Interviewer: The target is a DUF167 domain-containing protein from Ferroplasma sp., and the binder is a nanobody. What surface does it cover?

Target: MANYINVHVHRGKSGISPGKEWYDVYTMEPFENNRANRDIINQLSKYFNIDYRSIEIARGPTSRKKVIKIND

Starting binder: QVQLQESGGGLVQAGGSLRLSCAASGGTSSIKRMAWFRQAPGKAREFAAGIIVSSGATDYEDSVKGRFTISRDNAKNTMYLQMNSLKPEDTAVYYCAATTGFGRRGYGSSDDFDYWGKGTQVTVSS

In silico complex, binder last:
Amino acid sequence: MANYINVHVHRGKSGISPGKEWYDVYTMEPFENNRANRDIINQLSKYFNIDYRSIEIARGPTSRKKVIKIND
Amino acid sequence: QVQLQESGGGLVQAGGSLRLSCAASGGTSSIKRMAWFRQAPGKAREFAAGIIVSSGATDYEDSVKGRFTISRDNAKNTMYLQMNSLKPEDTAVYYCAATTGFGRRGYGSSDDFDYWGKGTQVTVSS
């Protein structure tokens, strides 16, 4: 069953802070295509201890506010 | 059907400590997140601490950070909340919550949690 989570991306030292409206995810990677997005997926993979291949950006690939789909 | 049972609440002096337990039973292999919420008289239920079952990652409401520690014994399907340096404003009913999903909005919405215990009263006297 697929799970969807709300992610708000920020520049900063790598880390995840689950907030009240979003999972706030911090990255030092450029917000250019794929670099920040790959880091965000890698961080979520570690945070939830799930295979990165089950994580995809369902909405907002070029936006700081994203919807992430987890196929668990 | 997952069932949750809290224990360990009680009356304690300010500056004291308590350890709450939440025993989970029934269908527990599907639980992905567990959390403690608390509700003071006349106030909304609010998040206190949470844990991701698969990774052990934890998070805390700012007002309890550094004083409360959430942990889980996977073999016993039991979550704990160690509460140190207790203050009168920590007085509340503490609820154990669990969900089989990762939660759309992190811990900030009780709507993301499917299963709830009955709660245990914690009273901190000055």

Designer: The binder's CDR3 lies across the target's first strand around Asn6 and its stretch from Pro18 to Tyr23, with binder Phe102 against target Phe48, Ile70 and Asp72. CDR2 covers a helix end, at target Tyr47 and Phe48. Numbering is sequential along each chain, not an antibody scheme. The structures are models, so every effect on binding is a prediction.

Interviewer: The starting binder is the baseline. Give me a call on leucine in place of Ser54 with histidine in place of Arg104: keep, cut, or indifferent?

Designer: Cut; predicted binding worsens. Leucine has no hydroxyl and loses the hydrogen bond to target Phe48's backbone. Histidine keeps a backbone bond to target Asn6 but loses arginine's side-chain contact there. Either loss could matter.

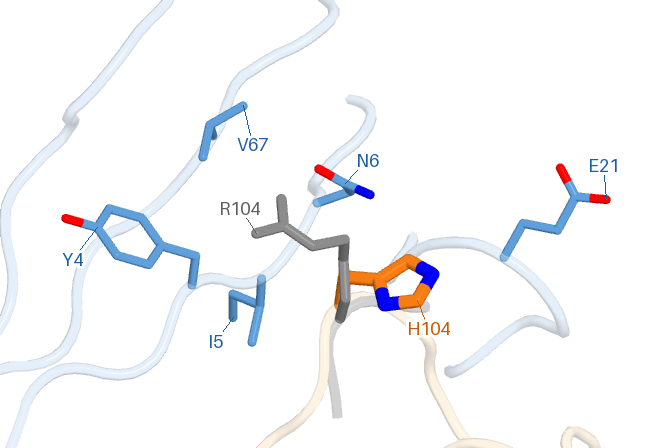
Histidine in place of Arg104 near target Asn6, with the old side chain gray, the new orange and target residues blue. Throughout, dashed lines are the polar contacts of just the one model drawn; some don't hold up in repeat predictions, and the text doesn't count them.

Interviewer: Would valine in place of Gly103 and glutamate in place of Arg105 make the binder better?

Designer: Probably not; it looks far worse, with no reliable placement on the target. Valine may crowd the spot where glycine skims target Ile5 and Tyr23, and glutamate may repel target Glu21.

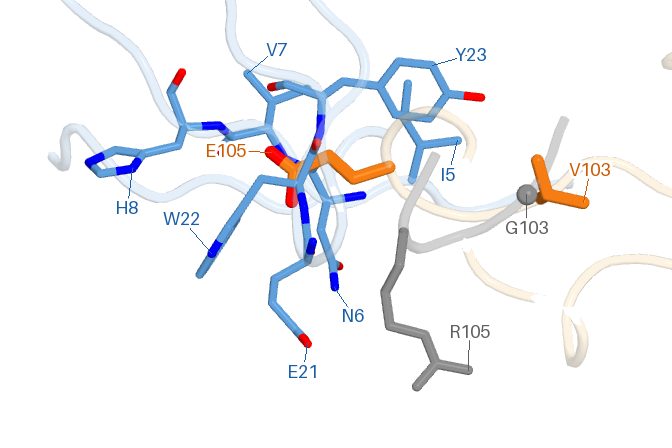
Valine in place of Gly103 and glutamate in place of Arg105, overlaid on the earlier pose near target Ile5, Glu21 and Tyr23.

Interviewer: Briefly: leucine in place of Ile52, threonine in place of Ser54, and binding?

Designer: They impair it, by prediction. Leucine still meets target Tyr47 and Phe48, and threonine preserves serine's hydrogen bonds. Binder Gly106 gains a bond to target Gly19 while binder Arg104 loosens against target Asn6. The contacts offer no clear cause.

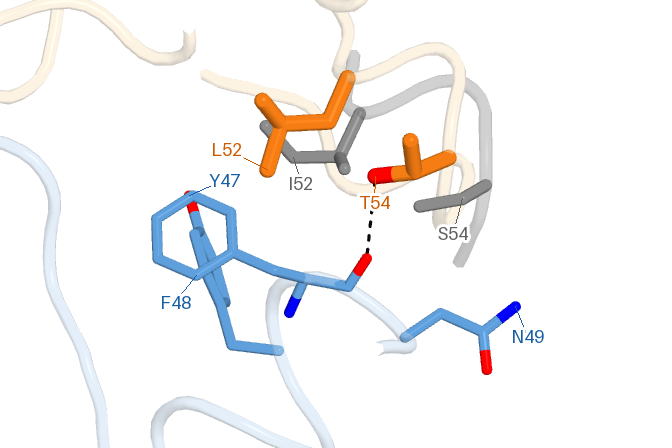
Leucine in place of Ile52 and threonine in place of Ser54, beside target Tyr47, Phe48 and Asn49.

Interviewer: Keep or cut isoleucine in place of Arg33 with tyrosine in place of Arg105?

Designer: Keep; predicted binding improves greatly, making this the baseline. Position 33 only grazes target Tyr23, before and after. Tyr105 still rests against target Glu21 and adds backbone bonds to target Glu21 and Trp22, while binder Tyr107 reaches target Tyr23. CDR3 seems better seated, though either substitution could be responsible.

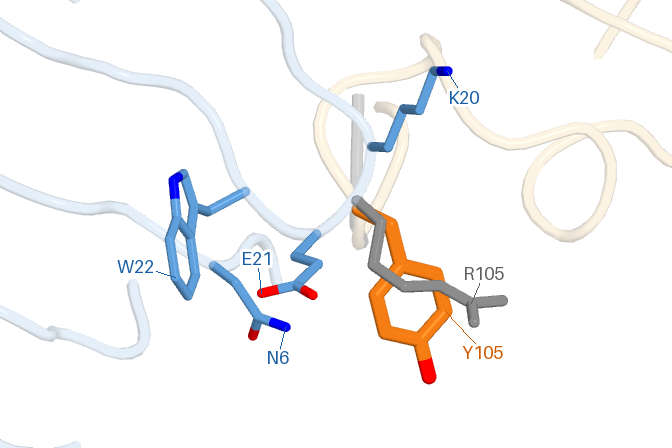
Tyrosine in place of Arg105, near target Glu21 and Trp22.

Interviewer: Would leucine in place of Ile52 and lysine in place of Phe102 help?

Designer: Probably not; it looks far worse, and the model cannot settle on a complex. Phe102 sits against target Phe48, Ile50 and Ile70, where burying a charge is likely costly despite target Asp72 nearby. Leucine may contribute too.

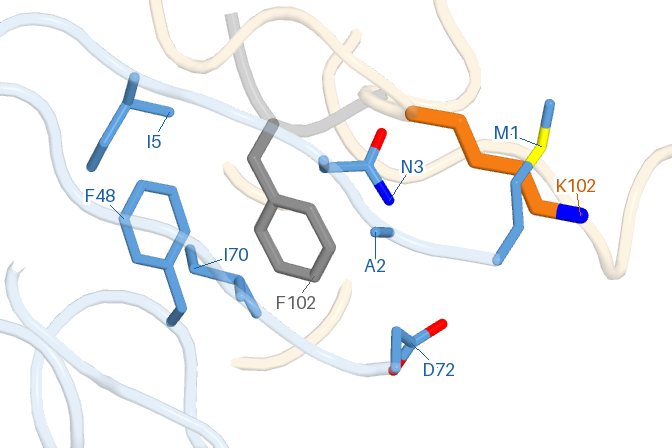
Lysine in place of Phe102, overlaid on the earlier pose near target Phe48, Ile70 and Asp72.

Interviewer: Briefly: tryptophan in place of Ile33 and alanine in place of Gly106?

Designer: Predicted binding is badly impaired, with no dependable docking. Both original residues lie close to target Tyr23, and the glycine also skirts target Pro18, Gly19 and Trp22. There may be no room for added bulk.

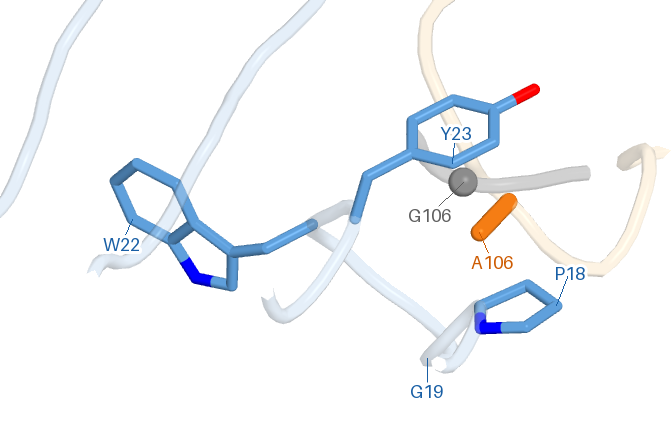
Alanine in place of Gly106, near target Pro18, Gly19, Trp22 and Tyr23.

Interviewer: Your call on lysine in place of Ala57 with tyrosine in place of Phe102?

Designer: Keep; predicted binding improves, and both join the baseline. Lysine lies against target Tyr47, as alanine does. Tyrosine retains the ring's hydrophobic contacts and adds a hydrogen bond to target Asp72, though binder Gly103 loses one to target Tyr23. The hydroxyl plausibly suits this patch's polar rim, but its effect isn't isolated.

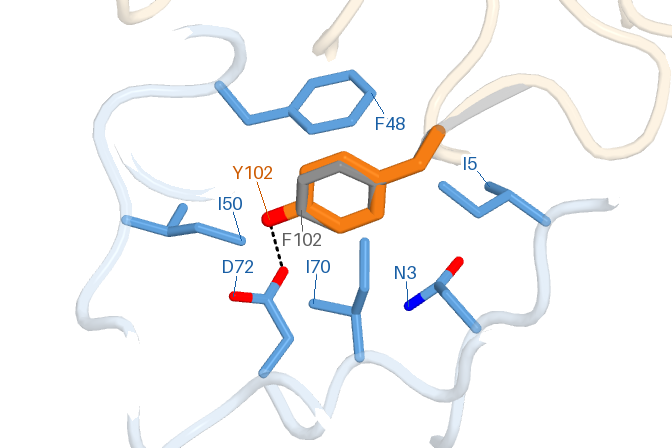
Tyrosine in place of Phe102, among target Phe48, Ile50, Ile70 and Asp72.

Interviewer: Would asparagine in place of Arg104 and phenylalanine in place of Tyr105 improve it?

Designer: Probably not; it looks far worse. Phenylalanine keeps tyrosine's contacts. Asparagine bonds to target Asn6 but loses arginine's contact with target Tyr4, and binder Tyr107 lets go of target Tyr47. The loop may have shifted.

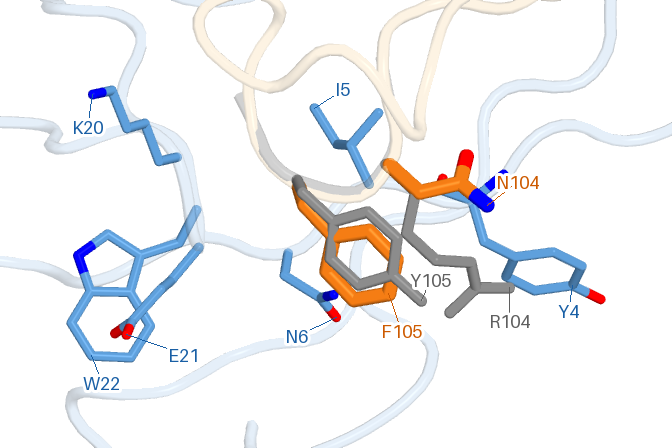
Asparagine in place of Arg104 and phenylalanine in place of Tyr105, near target Tyr4, Asn6 and Glu21.

Interviewer: Briefly: tyrosine in place of Thr100 and phenylalanine in place of Tyr107?

Designer: They impair predicted binding. Position 100 goes from no lasting contact to brushing target Asn3. Phe107 keeps target Pro18 but loses target Tyr23 and Tyr47, including the hydrogen bond to the latter. That suggests the hydroxyl helps anchor the ring.

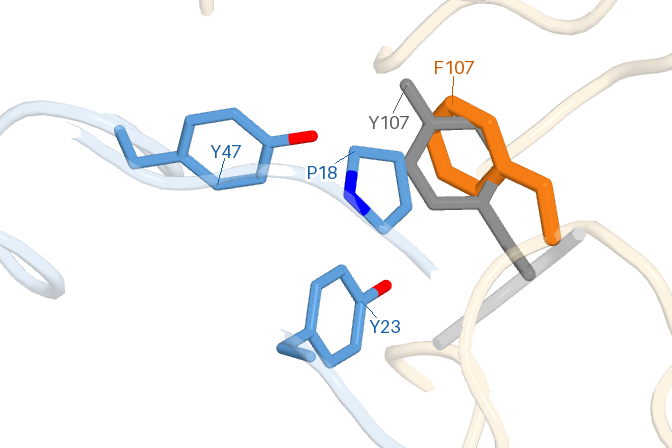
Phenylalanine in place of Tyr107, near target Pro18, Tyr23 and Tyr47.

Interviewer: Keep or cut leucine in place of Ile52 with serine in place of Gly101?

Designer: Cut; predicted binding worsens sharply. Both positions keep their contacts, yet despite new backbone bonds elsewhere, CDR3 loses touch with target Ile50 and Tyr47 and its bond to target Gly19. Serine may restrict the loop, although leucine at 52 has also featured in earlier setbacks.

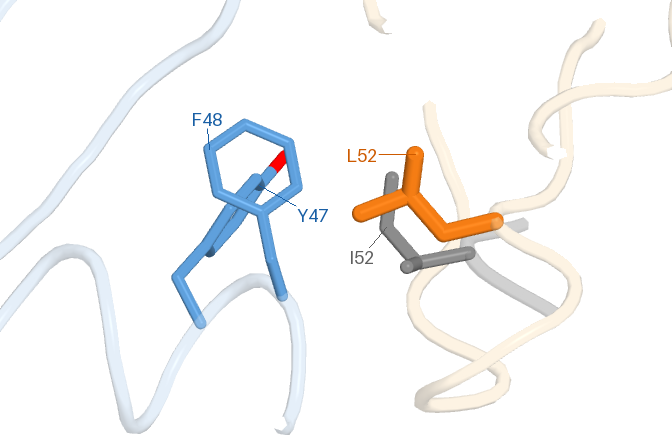
Leucine in place of Ile52, beside target Tyr47 and Phe48.

Interviewer: Would threonine in place of Ser54 and leucine in place of Tyr102 make it better?

Designer: Probably not; it looks far worse. Threonine again preserves the hydrogen bonds. Leucine still touches target Phe48 and Ile70 but no longer reaches target Ile50 or Asp72, so hydrophobicity without a ring's reach may be insufficient.

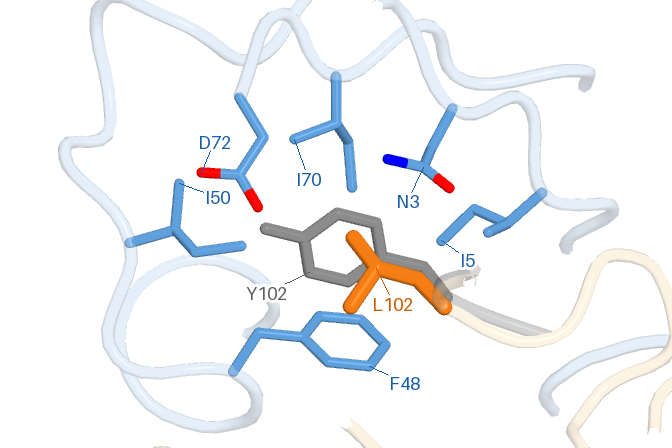
Leucine in place of Tyr102, near target Phe48, Ile50, Ile70 and Asp72.

Interviewer: Briefly: asparagine in place of Tyr105 and leucine in place of Tyr107?

Designer: They are expected to impair binding. Asparagine keeps the backbone bonds and adds a hydrogen bond to target Asn6. Leucine holds target Pro18 and bonds to target Gly19, but gives up target Tyr23 and Tyr47, which again points to tyrosine's value at 107.

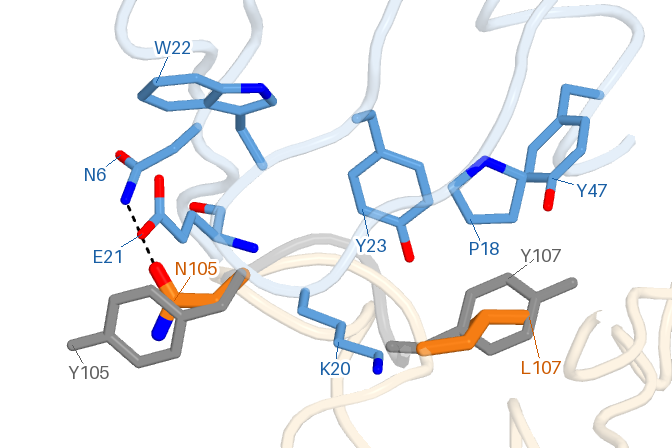
Asparagine in place of Tyr105 and leucine in place of Tyr107, near target Asn6, Pro18, Glu21 and Tyr47.

Interviewer: Your call on arginine in place of Ser54 with glutamate in place of Gly106?

Designer: Cut; predicted binding falls steeply. Arginine trades the bond to target Phe48 for more contact with target Asn49. Glutamate loses glycine's bond to target Gly19, and binder Tyr105 detaches from target Glu21 and Trp22. A side chain at 106 may pry the loop away.

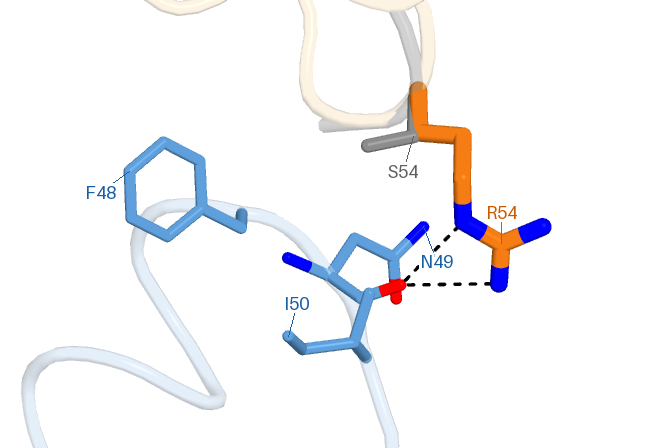
Arginine in place of Ser54, beside target Phe48, Asn49 and Ile50.

Interviewer: Would arginine in place of Ile33 and serine in place of Asp59 help?

Designer: Probably not; it looks far worse. Arginine makes no lasting contact, and serine only brushes target Pro18, where aspartate sits snugly. Binder Glu61 gains a salt bridge to target Lys20, but CDR3 loosens at target Trp22, Tyr23 and Ile50. Ile33 may support the loop indirectly, though the serine clouds that inference.

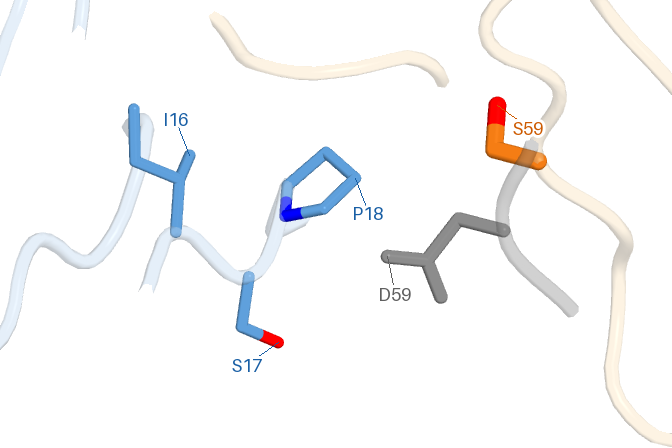
Serine in place of Asp59, near target Ser17 and Pro18.

Interviewer: Briefly: phenylalanine in place of Tyr102 and aspartate in place of Gly108?

Designer: They severely impair predicted binding. Phenylalanine loses the hydrogen bond to target Asp72. Aspartate keeps glycine's backbone bond and adds contact along target Pro18 to Lys20, but binder Tyr107 releases target Tyr47. The lost tyrosine bonds may outweigh the gains.

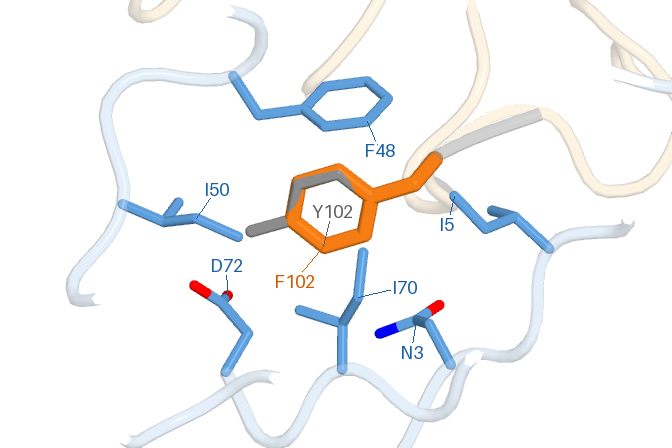
Phenylalanine in place of Tyr102, near target Phe48, Ile70 and Asp72.

Interviewer: Keep or cut aspartate in place of Ser55 with arginine in place of Lys57?

Designer: Cut; predicted binding is far worse, and no convincing complex emerges. Ser55 bonds to target Tyr47's backbone at the helix end, where exposed carbonyls would likely repel aspartate. Arginine could also fit poorly against that tyrosine.

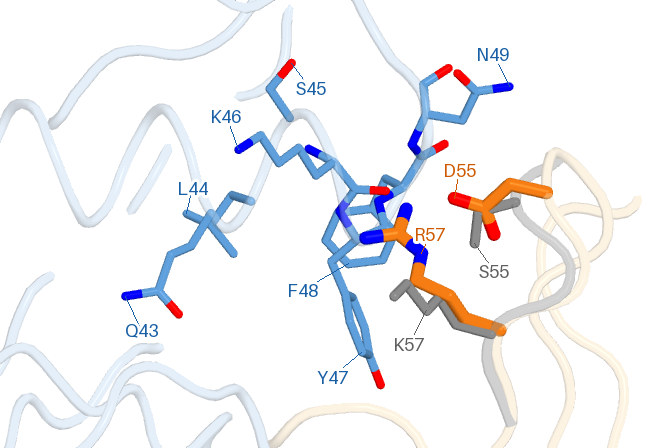
Aspartate in place of Ser55 and arginine in place of Lys57, overlaid on the earlier pose near target Lys46 through Asn49.

Interviewer: Would tryptophan in place of Ile52 and serine in place of Thr100 be better?

Designer: Probably not; it looks far worse, and the binding position becomes uncertain. Thr100 has no consistent target contact, so the likelier problem is tryptophan's bulk against target Tyr47 and Phe48.

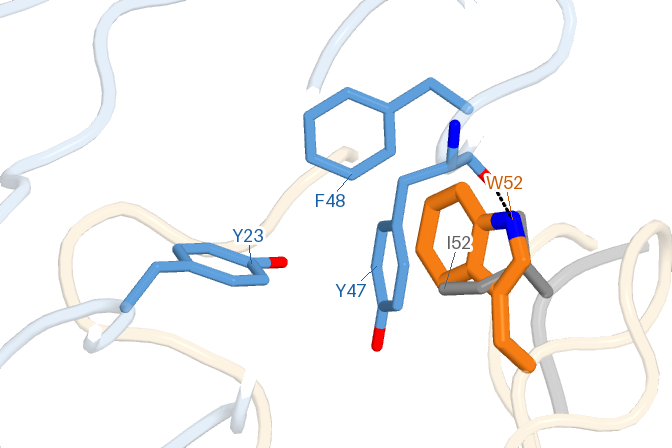
Tryptophan in place of Ile52, near target Tyr23, Tyr47 and Phe48.

Interviewer: Briefly: arginine in place of Ser55 and leucine in place of Arg104?

Designer: They strongly impair modelled binding. Leucine broadens contact along target Tyr4 to Asn6. But Arg55 bonds to target Lys46's backbone instead of Tyr47's, while binder Ser54 loses target Asn49 and binder Tyr107 loses target Tyr47. The long side chain may displace CDR2.

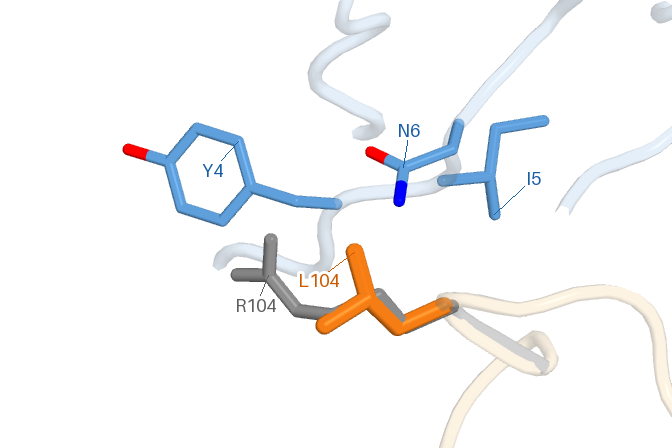
Leucine in place of Arg104, beside target Tyr4, Ile5 and Asn6.

Interviewer: Your call on valine in place of Ile52 with arginine in place of Gly108?

Designer: Keep; predicted binding improves, so both enter the baseline. The smaller valine still meets target Tyr47 and Phe48. Arginine retains the backbone bond to target Gly19 and lies along target Pro18 to Lys20. Aspartate makes those contacts too, but here the bonds from binder Tyr102 and Tyr107 survive. Neither substitution can take sole credit.

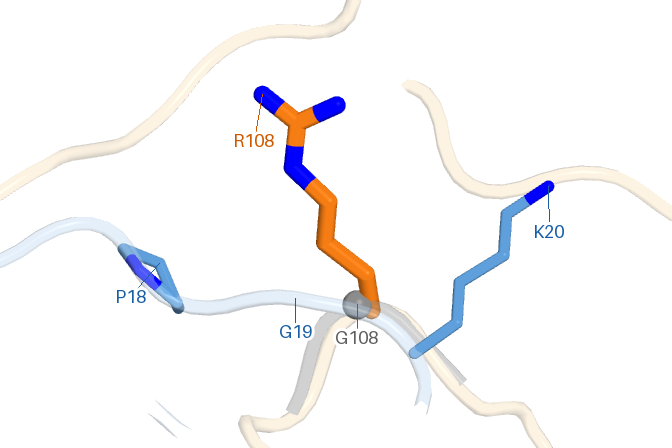
Arginine in place of Gly108, beside target Pro18, Gly19 and Lys20.

Interviewer: Which design comes out best overall?

Designer: That one, predicted to bind far better than the start, with a confidently modelled interface. It carries the substituted Ile33, Val52, Lys57, Tyr102, Tyr105 and Arg108, and its framework Glu46 forms a salt bridge with target Lys20.

Final binder: QVQLQESGGGLVQAGGSLRLSCAASGGTSSIKIMAWFRQAPGKAREFAAGIVVSSGKTDYEDSVKGRFTISRDNAKNTMYLQMNSLKPEDTAVYYCAATTGYGRYGYRSSDDFDYWGKGTQVTVSS

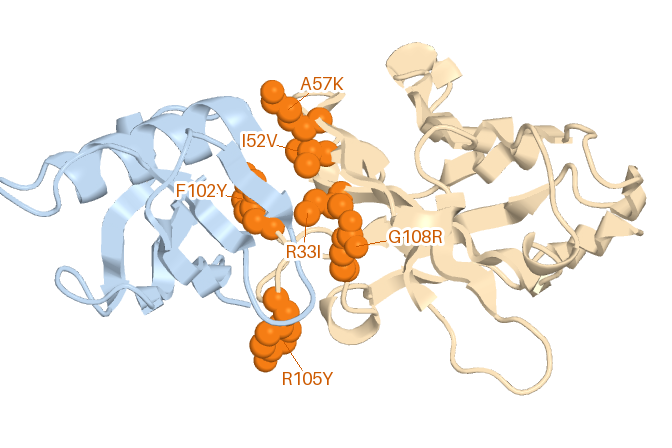
The final complex, with the target pale blue, the binder pale orange and side chains that differ from the start as orange spheres.

Interviewer: What does this target want from a binder?

Designer: The predictions favor tyrosine at binder position 102, covering the target's hydrophobic patch and bonding to its Asp72, and at 107, spanning target Pro18, Tyr23 and Tyr47. They favor a CDR3 that makes backbone bonds to target Asn6, Gly19, Glu21 and Trp22, with arginine at 104 and 108, tyrosine at 105 and isoleucine at nearby 33. In CDR2, they favor a compact branched residue at 52 and serines at 54 and 55 for the helix end's backbone, alongside Lys57 and Asp59.

They disfavor replacing the binder's glycines at 101, 103 and 106, leucine or tryptophan at 52, charge at 55 or 102, and removing the hydroxyl at 102 or 107. Since every trial pairs substitutions, each single-position preference remains an inference.